# Tuning an antibody Fv against Plasmodium dynein light chain roadblock

The target was the roadblock dynein light chain of Plasmodium falciparum. Its site spanned a largely hydrophobic strand surface, the N-terminus and the polar C-terminal tail. Every structure and outcome here came from prediction, and nothing was measured.

Target: MWVIGILVVNSEGLIIKSTFDQQQSDLHASLLTQLSKKARDVIRELDPQNDINFLRLRSKKHEIMIAPDKDYTLIVVQDPYADKEKS

Starting Fv: VH: QVQLQQSAAELARPGASVKMSCKASGYDDLFLAIHWIKQRPGQGLEWIGYIIVSFSLTEYNQKFRDKTTLTADKSSSTAYMQLSSLTSEDSAVYYCARLDYQLNYWDYWGQGTLVTVSA VL: QAVVTQESALTTSPGETVTLTCRSSTGAVTERSYANWVQEKPDHLFTGLIGGNNNRAPGVPARFSGSLIGDKAALTITGAQTEDEAIYFCALNYDYLAVFGGGTKLTVL

This is the structural model for those sequences.
């Protein structure tokens, strides 16, 4: 819920909005849009009448939410931590 | 500047559903995150969840996941919250608030929607 | 689930410095707790004061400051004024959620 960073990428892969520096923006956009496209392909292969709403990745240090839309893809990076003993 | 206008108070019977709205004006950004907060008299504040309006991306407090449904209409910059299976514990004022994602604080608050559940 | 604890009430006088605290039941409040402070004045008037532990929102008087003191978040009002009489809520980041404290009623007289 507390945002570490936001990235909005259009359908052509162009970064429209980013709170990251340029290097991190390019890295996140490149990797996460590829992952999002593959996830959409998987959902449509399993059921052609279905589509992905969003993809949520929880890693050890972050949660990344990816919401593909017709014209844009939203990427939100959040800090999952609220407890020093949570690992 | 940015204003959040919430819908009128609701009076409902137990078991019913209500749907309230939060219209953002004076703001034209692809990233509009509307958070919902419950205040019962004497109980303080409880965070319900949020929706990013343009993408309908939601996150819920698990306590409210089965009680609430967050939706949005991006063309009107309006967020909605539906409360289902109402009980007396749902009687409260419900606020919408916008999150400023750079400083991570709720910078604009709606005026609140009072929900009263009575038999 | 985490419980966030605040003083239920504090009384101060105009010109005095008062500190409100915010404690987590699950551990120390840290920079990753993203402590948030919200003021409620009469007639349900909410104003965001502090975000990200210590970032003062635009337009908030400089007498309000946020900090981490020991294992707690703190809101300090340096030179309290009568219009600061209000209820102050803190919220902490806990497992992707915001958890509010019970609020501190500050009386200034």
């Amino acid at each position: 819920m507390w945002v570490i960073g936001i990235l909005v990428v259009n359908s052509e892969g162009l970064i429209i909005k980013s709170t990251f520096d340029q290097q991190q923006s390019d890295l996140h956009a490149s990797l996460l849009t590829q992952l999002s496209k593959k996830a959409r392909d998987v959902i449509r292969e399993l059921d052609p009448q279905n589509d992905i709403n969003f993809l949520r990745l929880r890693s050890k240090k972050h949660e990344i939410m990816i919401a593909p839309d017709k014209d844009y893809t939203l990427i939100v990076v959040q800090d999952p931590y609220a407890d020093k003993e949570k690992s | 500047q940015v204003q959040l206008q919430q819908s009128a108070a609701e009076l409902a019977r137990p078991g019913a559903s209500v749907k309230m709205s939060c219209k953002a004006s004076g703001y034209d950004d692809l990233f509009l995150a509307i958070h919902w907060i419950k205040q019962r008299p004497g109980q303080g504040l409880e965070w319900i969840g949020y929706i990013i309006v343009s993408f309908s991306l939601t996150e819920y407090n698990q306590k409210f996941r089965d009680k609430t449904t967050l939706t949005a209409d991006k063309s009107s910059s309006t967020a909605y919250m539906q409360l289902s299976s109402l009980t007396s514990e749902d009687s409260a004022v419900y606020y919408c608030a916008r999150l400023d994602y750079q400083l991570n604080y709720w910078d604009y608050w709606g005026q609140g929607t009072l929900v009263t559940v009575s038999a | 689930q985490a419980v966030v604890t605040q003083e239920s009430a504090l009384t101060t006088s105009p010109g005095e410095t008062v500190t409100l605290t915010c404690r987590s039941s699950t551990g120390a409040v840290t920079e990753r707790s993203y402590a948030n402070w919200v003021q409620e004045k009469p007639d349900h008037l909410f104003t965001g004061l502090i975000g990200g532990n210590n970032n003062r929102a635009p337009g908030v008087p400089a007498r309000f400051s946020g900090s981490l003191i020991g294992d707690k978040a703190a809101l300090t009002i340096t030179g309290a004024q009568t219009e600061d009489e209000a209820i102050y809520f803190c919220a902490l980041n806990y497992d992707y959620l915001a958890v509010f404290g019970g609020g501190t009623k500050l009386t200034v007289l």

Numbering is sequential along each chain. Antibody residues are labelled heavy-chain or light-chain, and unlabelled residues are the target's. The baseline means the best design so far.

## The termini and neighboring strands

The first variant changed light-chain Y to M at position 34 (CDR-L1) and L to G at 97 (CDR-L3). The tyrosine had packed against W2 and hydrogen-bonded to D79, while the leucine grazed M1. Against the baseline, it likely lost on binding. No reliable pose emerged, leaving the cause unclear.

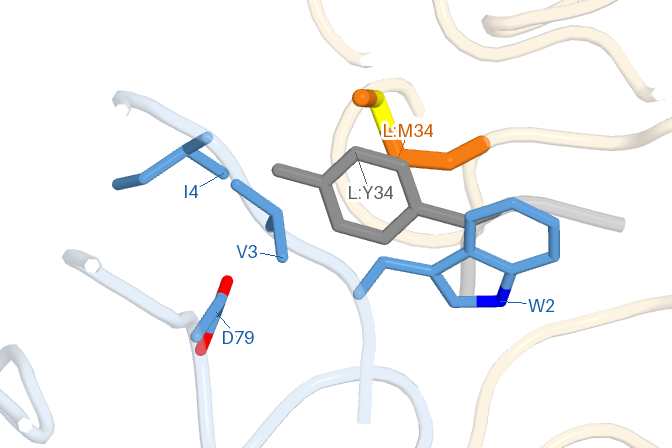
Light-chain Y34M near W2 and D79, with the old side chain gray, the new one orange and target residues blue. The close-ups each come from a single predicted structure, whose polar contacts are dashed; the text follows the consensus of the predictions, so the two can differ.

Next came heavy-chain D to E at position 29 (CDR-H1), the salt-bridge partner of K17, and N to R at 104 (CDR-H3), which lay against W2 and bonded to V3's backbone. The variant showed poorer predicted binding. Its placement was uncertain, though arginine may have been too long for the asparagine's spot.

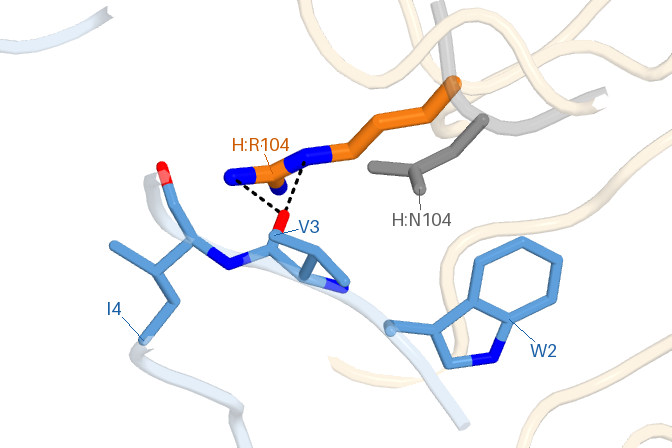
Heavy-chain N104R near W2, V3 and I4.

Light-chain R to M at position 32 and Y to L at 94 replaced residues touching D79 and Y81, and A82 and D83, respectively. This mutant should bind just as the baseline did. Both new side chains rested on Y81, so hydrophobic contact perhaps offset the lost D79 salt bridge.

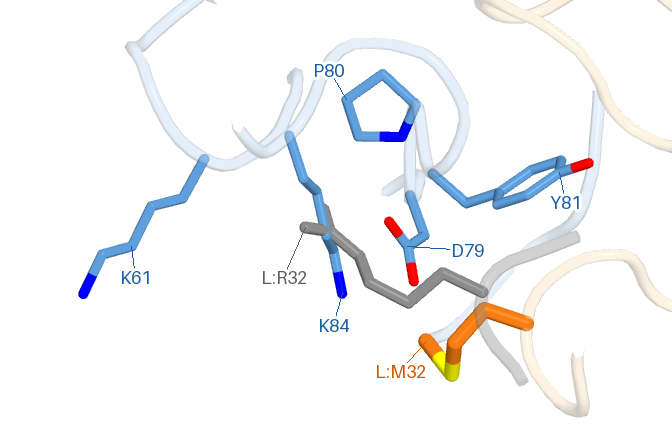
Light-chain R32M near D79 and Y81.

Heavy-chain T to I at position 58, which brushed R56, came with Y to V at 101, which covered V3, I6, K17 and T19. The model output was essentially unaltered binding. Valine kept only I6, but heavy-chain Q102 picked up T19, possibly compensating.

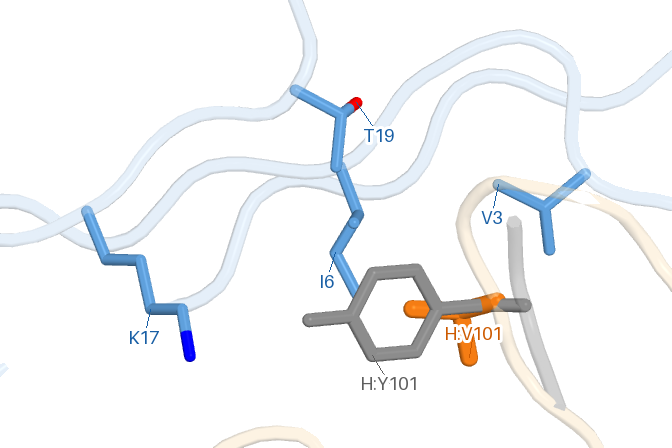
Heavy-chain Y101V near V3, I6, K17 and T19.

## CDR-H2 and the light-chain loops

Heavy-chain L to T at position 57, facing F54, M65 and A67, was paired with light-chain Y to F at 34, beside W2 and D79. The predicted bond was about as strong as the baseline's. Threonine retained only M65. Phenylalanine kept both neighbors without the hydrogen bond, suggesting that the ring mattered more than the hydroxyl.

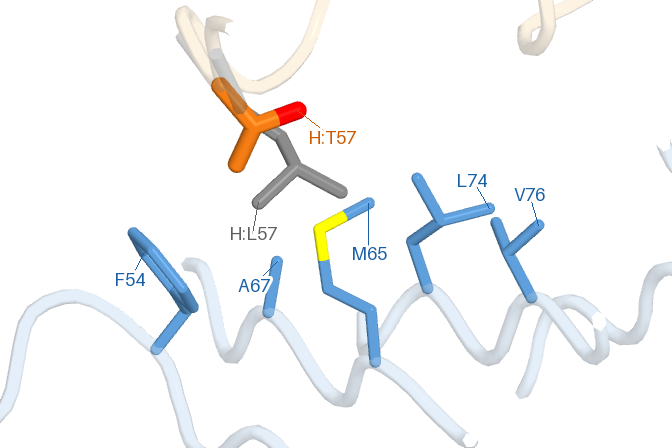
Heavy-chain L57T near F54, M65 and A67.

Another variant took the same heavy-chain L to M at position 57, plus light-chain Y to N at 96. That tyrosine had bonded to R58 and M1's backbone and touched E63 and Q78 through P80. It likely won on binding and became the baseline. Methionine additionally reached L74 and V76, while asparagine hydrogen-bonded to Q78 and the backbone of M1 and W2. A small amide plausibly suited these polar groups, though either mutation could have helped.

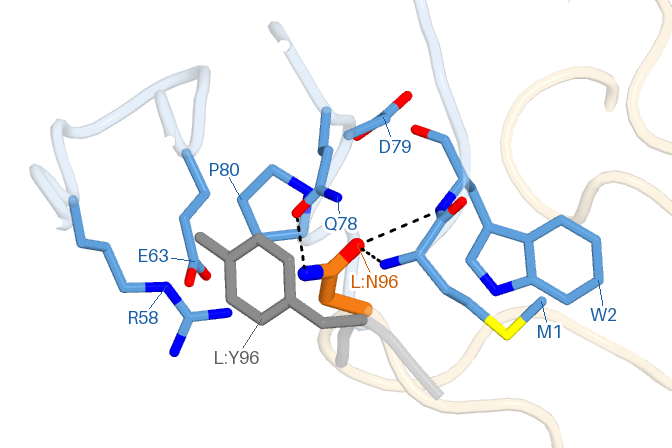
Light-chain Y96N near M1, W2, R58 and Q78.

Heavy-chain S to N at position 54, which lacked a steady contact, accompanied light-chain Y to H at 94, then resting on A82. The variant showed better predicted binding and was carried forward. The asparagine also made no lasting contact and histidine only skimmed Y81 and D83, so the contacts did not explain the gain.

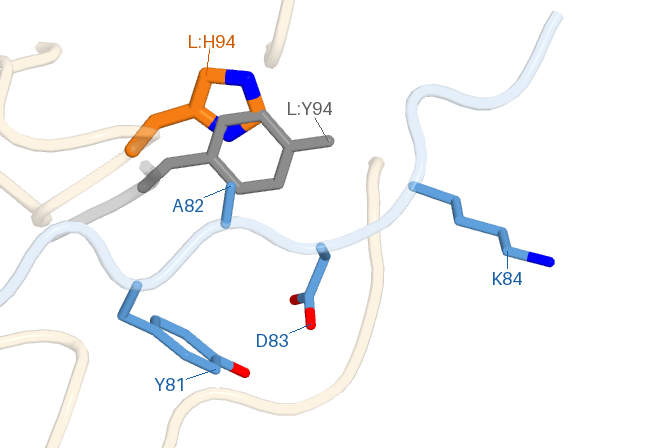
Light-chain Y94H near Y81, A82 and D83.

## The CDR3 loops around the N-terminus

Heavy-chain Y to V at position 101, over V3, I6, K17 and T19, returned with light-chain L to E at 97, whose backbone bonded to W2. This mutant should bind less avidly than the baseline. Valine again held only I6, glutamate scarcely met W2, and heavy-chain W47 and W106 lost M1. Since the valine had been tolerated earlier, charge beside the hydrophobic N-terminal side chains was the likelier culprit.

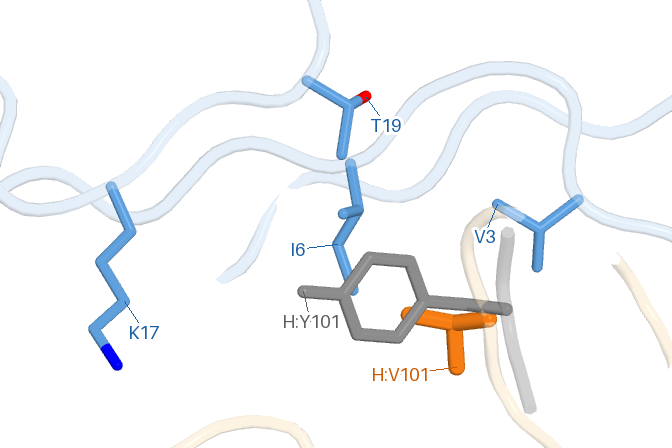
Heavy-chain Y101V near V3, I6, K17 and T19.

Light-chain L to N at position 92, just touching W2, went with N to Y at 93, which hydrogen-bonded to W2 and D79's backbone. The model indicated impaired binding. Position 92 lost contact, and tyrosine lay against W2 without those bonds, probably too bulky to replace the amide.

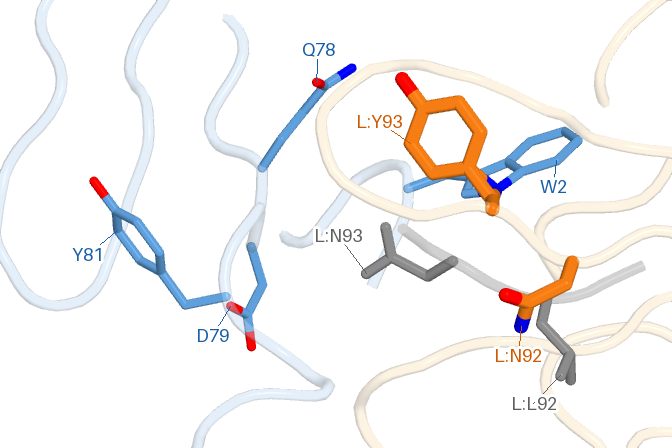
Light-chain N93Y and L92N near W2, Q78 and D79.

## The strand face and the W2 pocket

Heavy-chain D to T at position 29, opposite K17, was combined with F to H at 55, which covered A67, D69, Y72 and L74. The predicted bond was weaker than the baseline's. The salt bridge vanished and histidine kept only A67 and L74, and either loss could have been responsible.

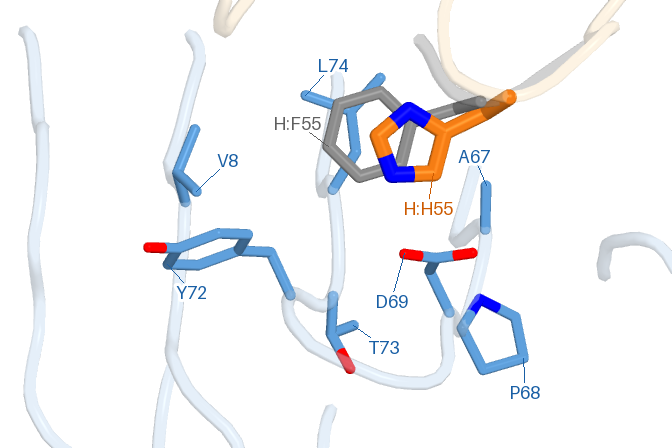
Heavy-chain F55H near A67, D69, Y72 and L74.

Light-chain S to T at position 33, at the edge of Y81, came with Y to V at 34, against W2 and D79. This variant likely lost on binding by a wide margin. Threonine gained a bond to A82's backbone, but valine touched only W2, apparently too short to reach D79 as well.

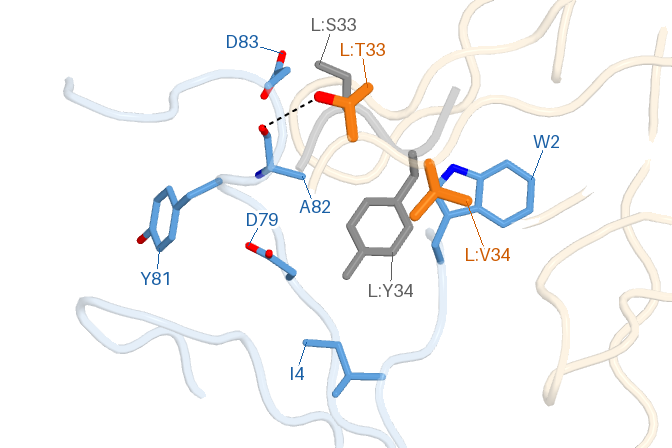
Light-chain Y34V and S33T near W2, D79 and A82.

Heavy-chain M to L at position 57 restored the original residue where methionine touched F54, M65, L74 and V76. Alongside it came heavy-chain L to F at 99, next to M1. The variant showed better predicted binding and became the baseline. Leucine covered just M65 and A67, whereas phenylalanine reached both M1 and W2. Fuller enclosure of the N-terminus was a plausible cause, though it was not tested alone.

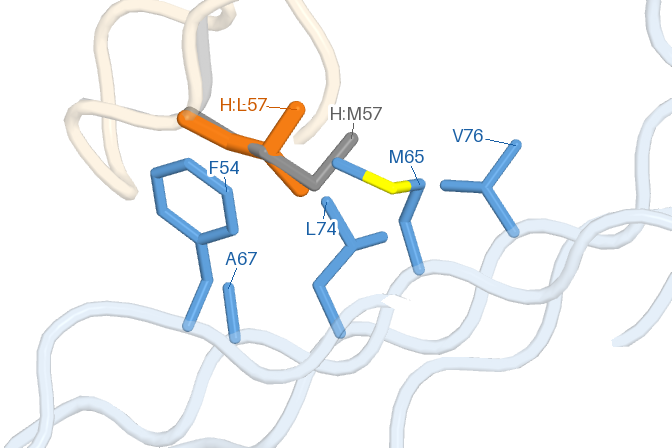
Heavy-chain M57L near F54, M65, A67 and L74.

Heavy-chain F to Y at position 55, on the patch around Y72, was tried with T to V at 58, lightly touching F54 and M65. This mutant should bind less avidly than the baseline. Valine changed little, but both the new tyrosine and heavy-chain L30 lost Y72. As with histidine, a more polar ring seemed to fit less well.

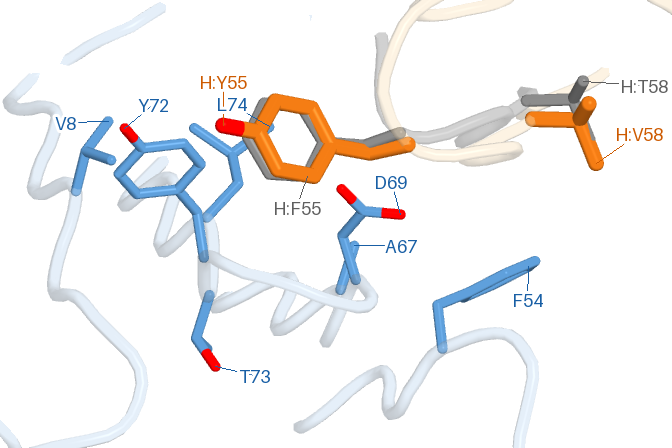
Heavy-chain F55Y and T58V near F54, A67, Y72 and L74.

Heavy-chain Y to G at position 50 replaced a ring that lay on M1 and bonded to Q78, while light-chain Y to D at 34 replaced the one at W2 and D79. The model output was impaired binding. Glycine made no steady contact, and aspartate engaged W2 but not D79. Lost aromatic packing and like-charge repulsion from D79 were both plausible causes.

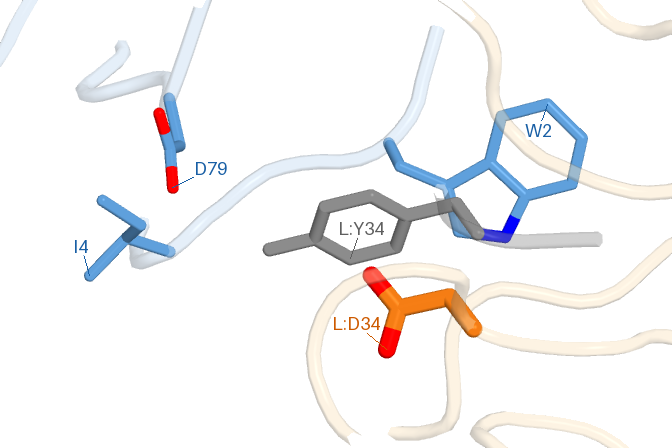
Light-chain Y34D near W2, I4 and D79.

## CDR-H1 and the interface rim

Heavy-chain F to V at position 31, touching I6 and L74, was paired with light-chain N to T at 53 (CDR-L2), which had no steady partner. The predicted bond was stronger than the baseline's, and both mutations were kept. Valine retained I6 and threonine stayed unengaged. Heavy-chain L57 regained F54 and heavy-chain E59 bonded to Q78, so the smaller residue may have let the heavy chain settle differently.

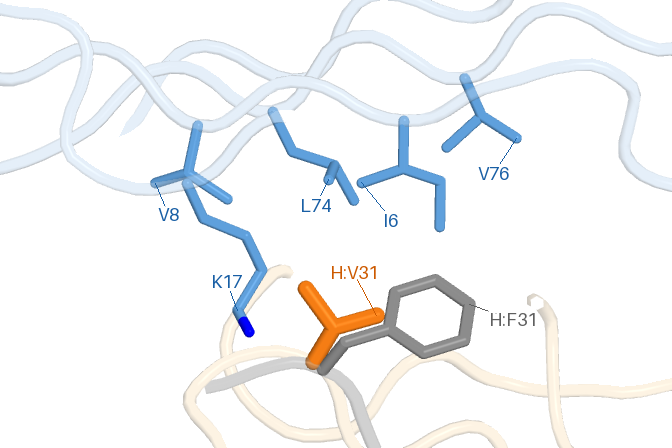
Heavy-chain F31V near I6, V8 and L74.

Light-chain T to Y at position 30, which grazed Y81, accompanied another Y to V at 34, beside W2 and D79. Against the baseline, it likely lost on binding. The new tyrosine reached D83, K84 and E85, but valine again missed D79. Extra tail contacts apparently could not replace the ring at 34.

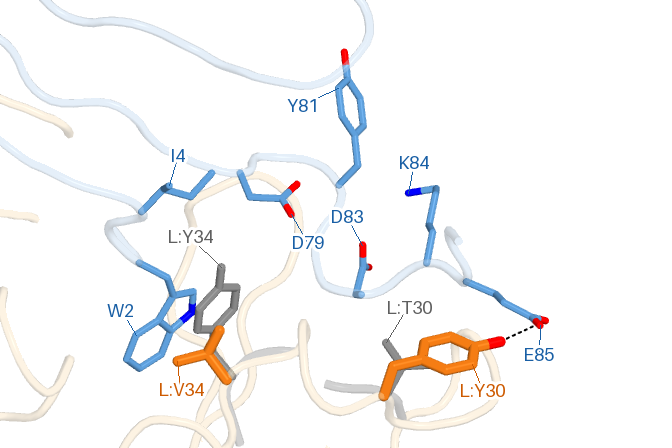
Light-chain Y34V and T30Y near W2, D79, D83 and E85.

Heavy-chain E to N at position 59, which touched M65 and Q78 close to the like-charged E63, came with light-chain G to Y at 27, bordering D83. The variant showed roughly unchanged predicted binding and was not adopted. Asparagine bonded to R56 and tyrosine lay on Y81, but lost contacts, including heavy-chain Y101's bond to K17, perhaps cancelled those gains.

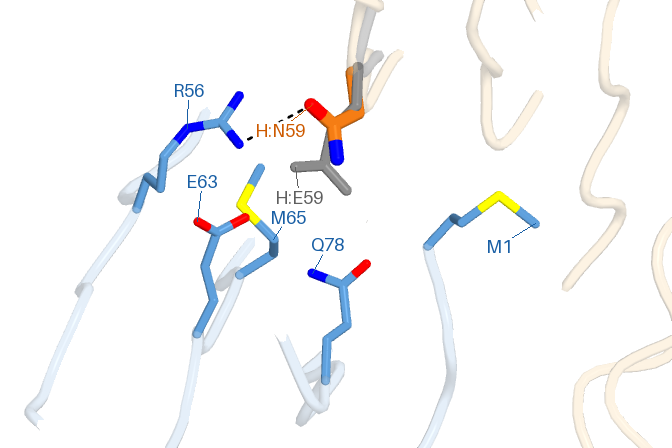
Heavy-chain E59N near R56, E63, M65 and Q78.

## What this target wants

The best design carried heavy-chain F31V, S54N and L99F with light-chain N53T, Y94H and Y96N. Its interface was confidently modelled, and its predicted binding was far better than the start's.

Final Fv: VH: QVQLQQSAAELARPGASVKMSCKASGYDDLVLAIHWIKQRPGQGLEWIGYIIVNFSLTEYNQKFRDKTTLTADKSSSTAYMQLSSLTSEDSAVYYCARFDYQLNYWDYWGQGTLVTVSA VL: QAVVTQESALTTSPGETVTLTCRSSTGAVTERSYANWVQEKPDHLFTGLIGGTNNRAPGVPARFSGSLIGDKAALTITGAQTEDEAIYFCALNHDNLAVFGGGTKLTVL

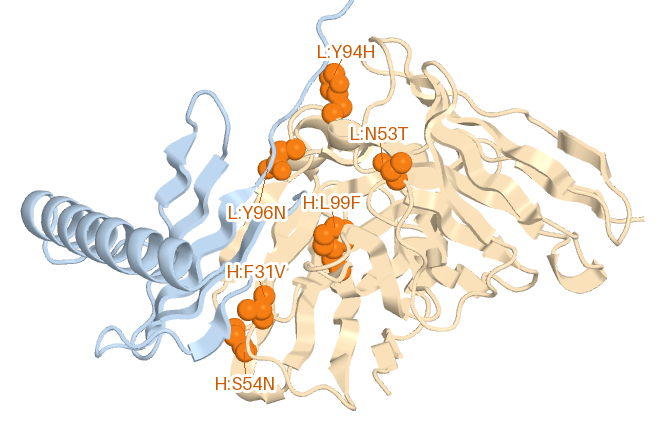
The final complex, with the target pale blue, the binder pale orange and side chains that differ from the start as orange spheres.

Mutations came in pairs, so individual preferences remain inferences. The predictions favored enclosing M1 and W2 with aromatics at heavy-chain 50 and 99 and light-chain 34. They also favored asparagines at light-chain 93 and 96 and heavy-chain 104, bonding to the N-terminal backbone, Q78 and D79's backbone.

On the strands, they favored phenylalanine at heavy-chain 55, leucine or methionine at 57, a compact hydrophobe at 31 and aspartate at 29 opposite K17. Heavy-chain 59 and 101 and light-chain 32 appeared more forgiving.

The modelled results argued against non-aromatic residues at light-chain 34, glutamate at light-chain 97, bulky replacements for the asparagines, more polar rings at heavy-chain 55, and trading contacts around W2 and D79 for ones farther along the tail.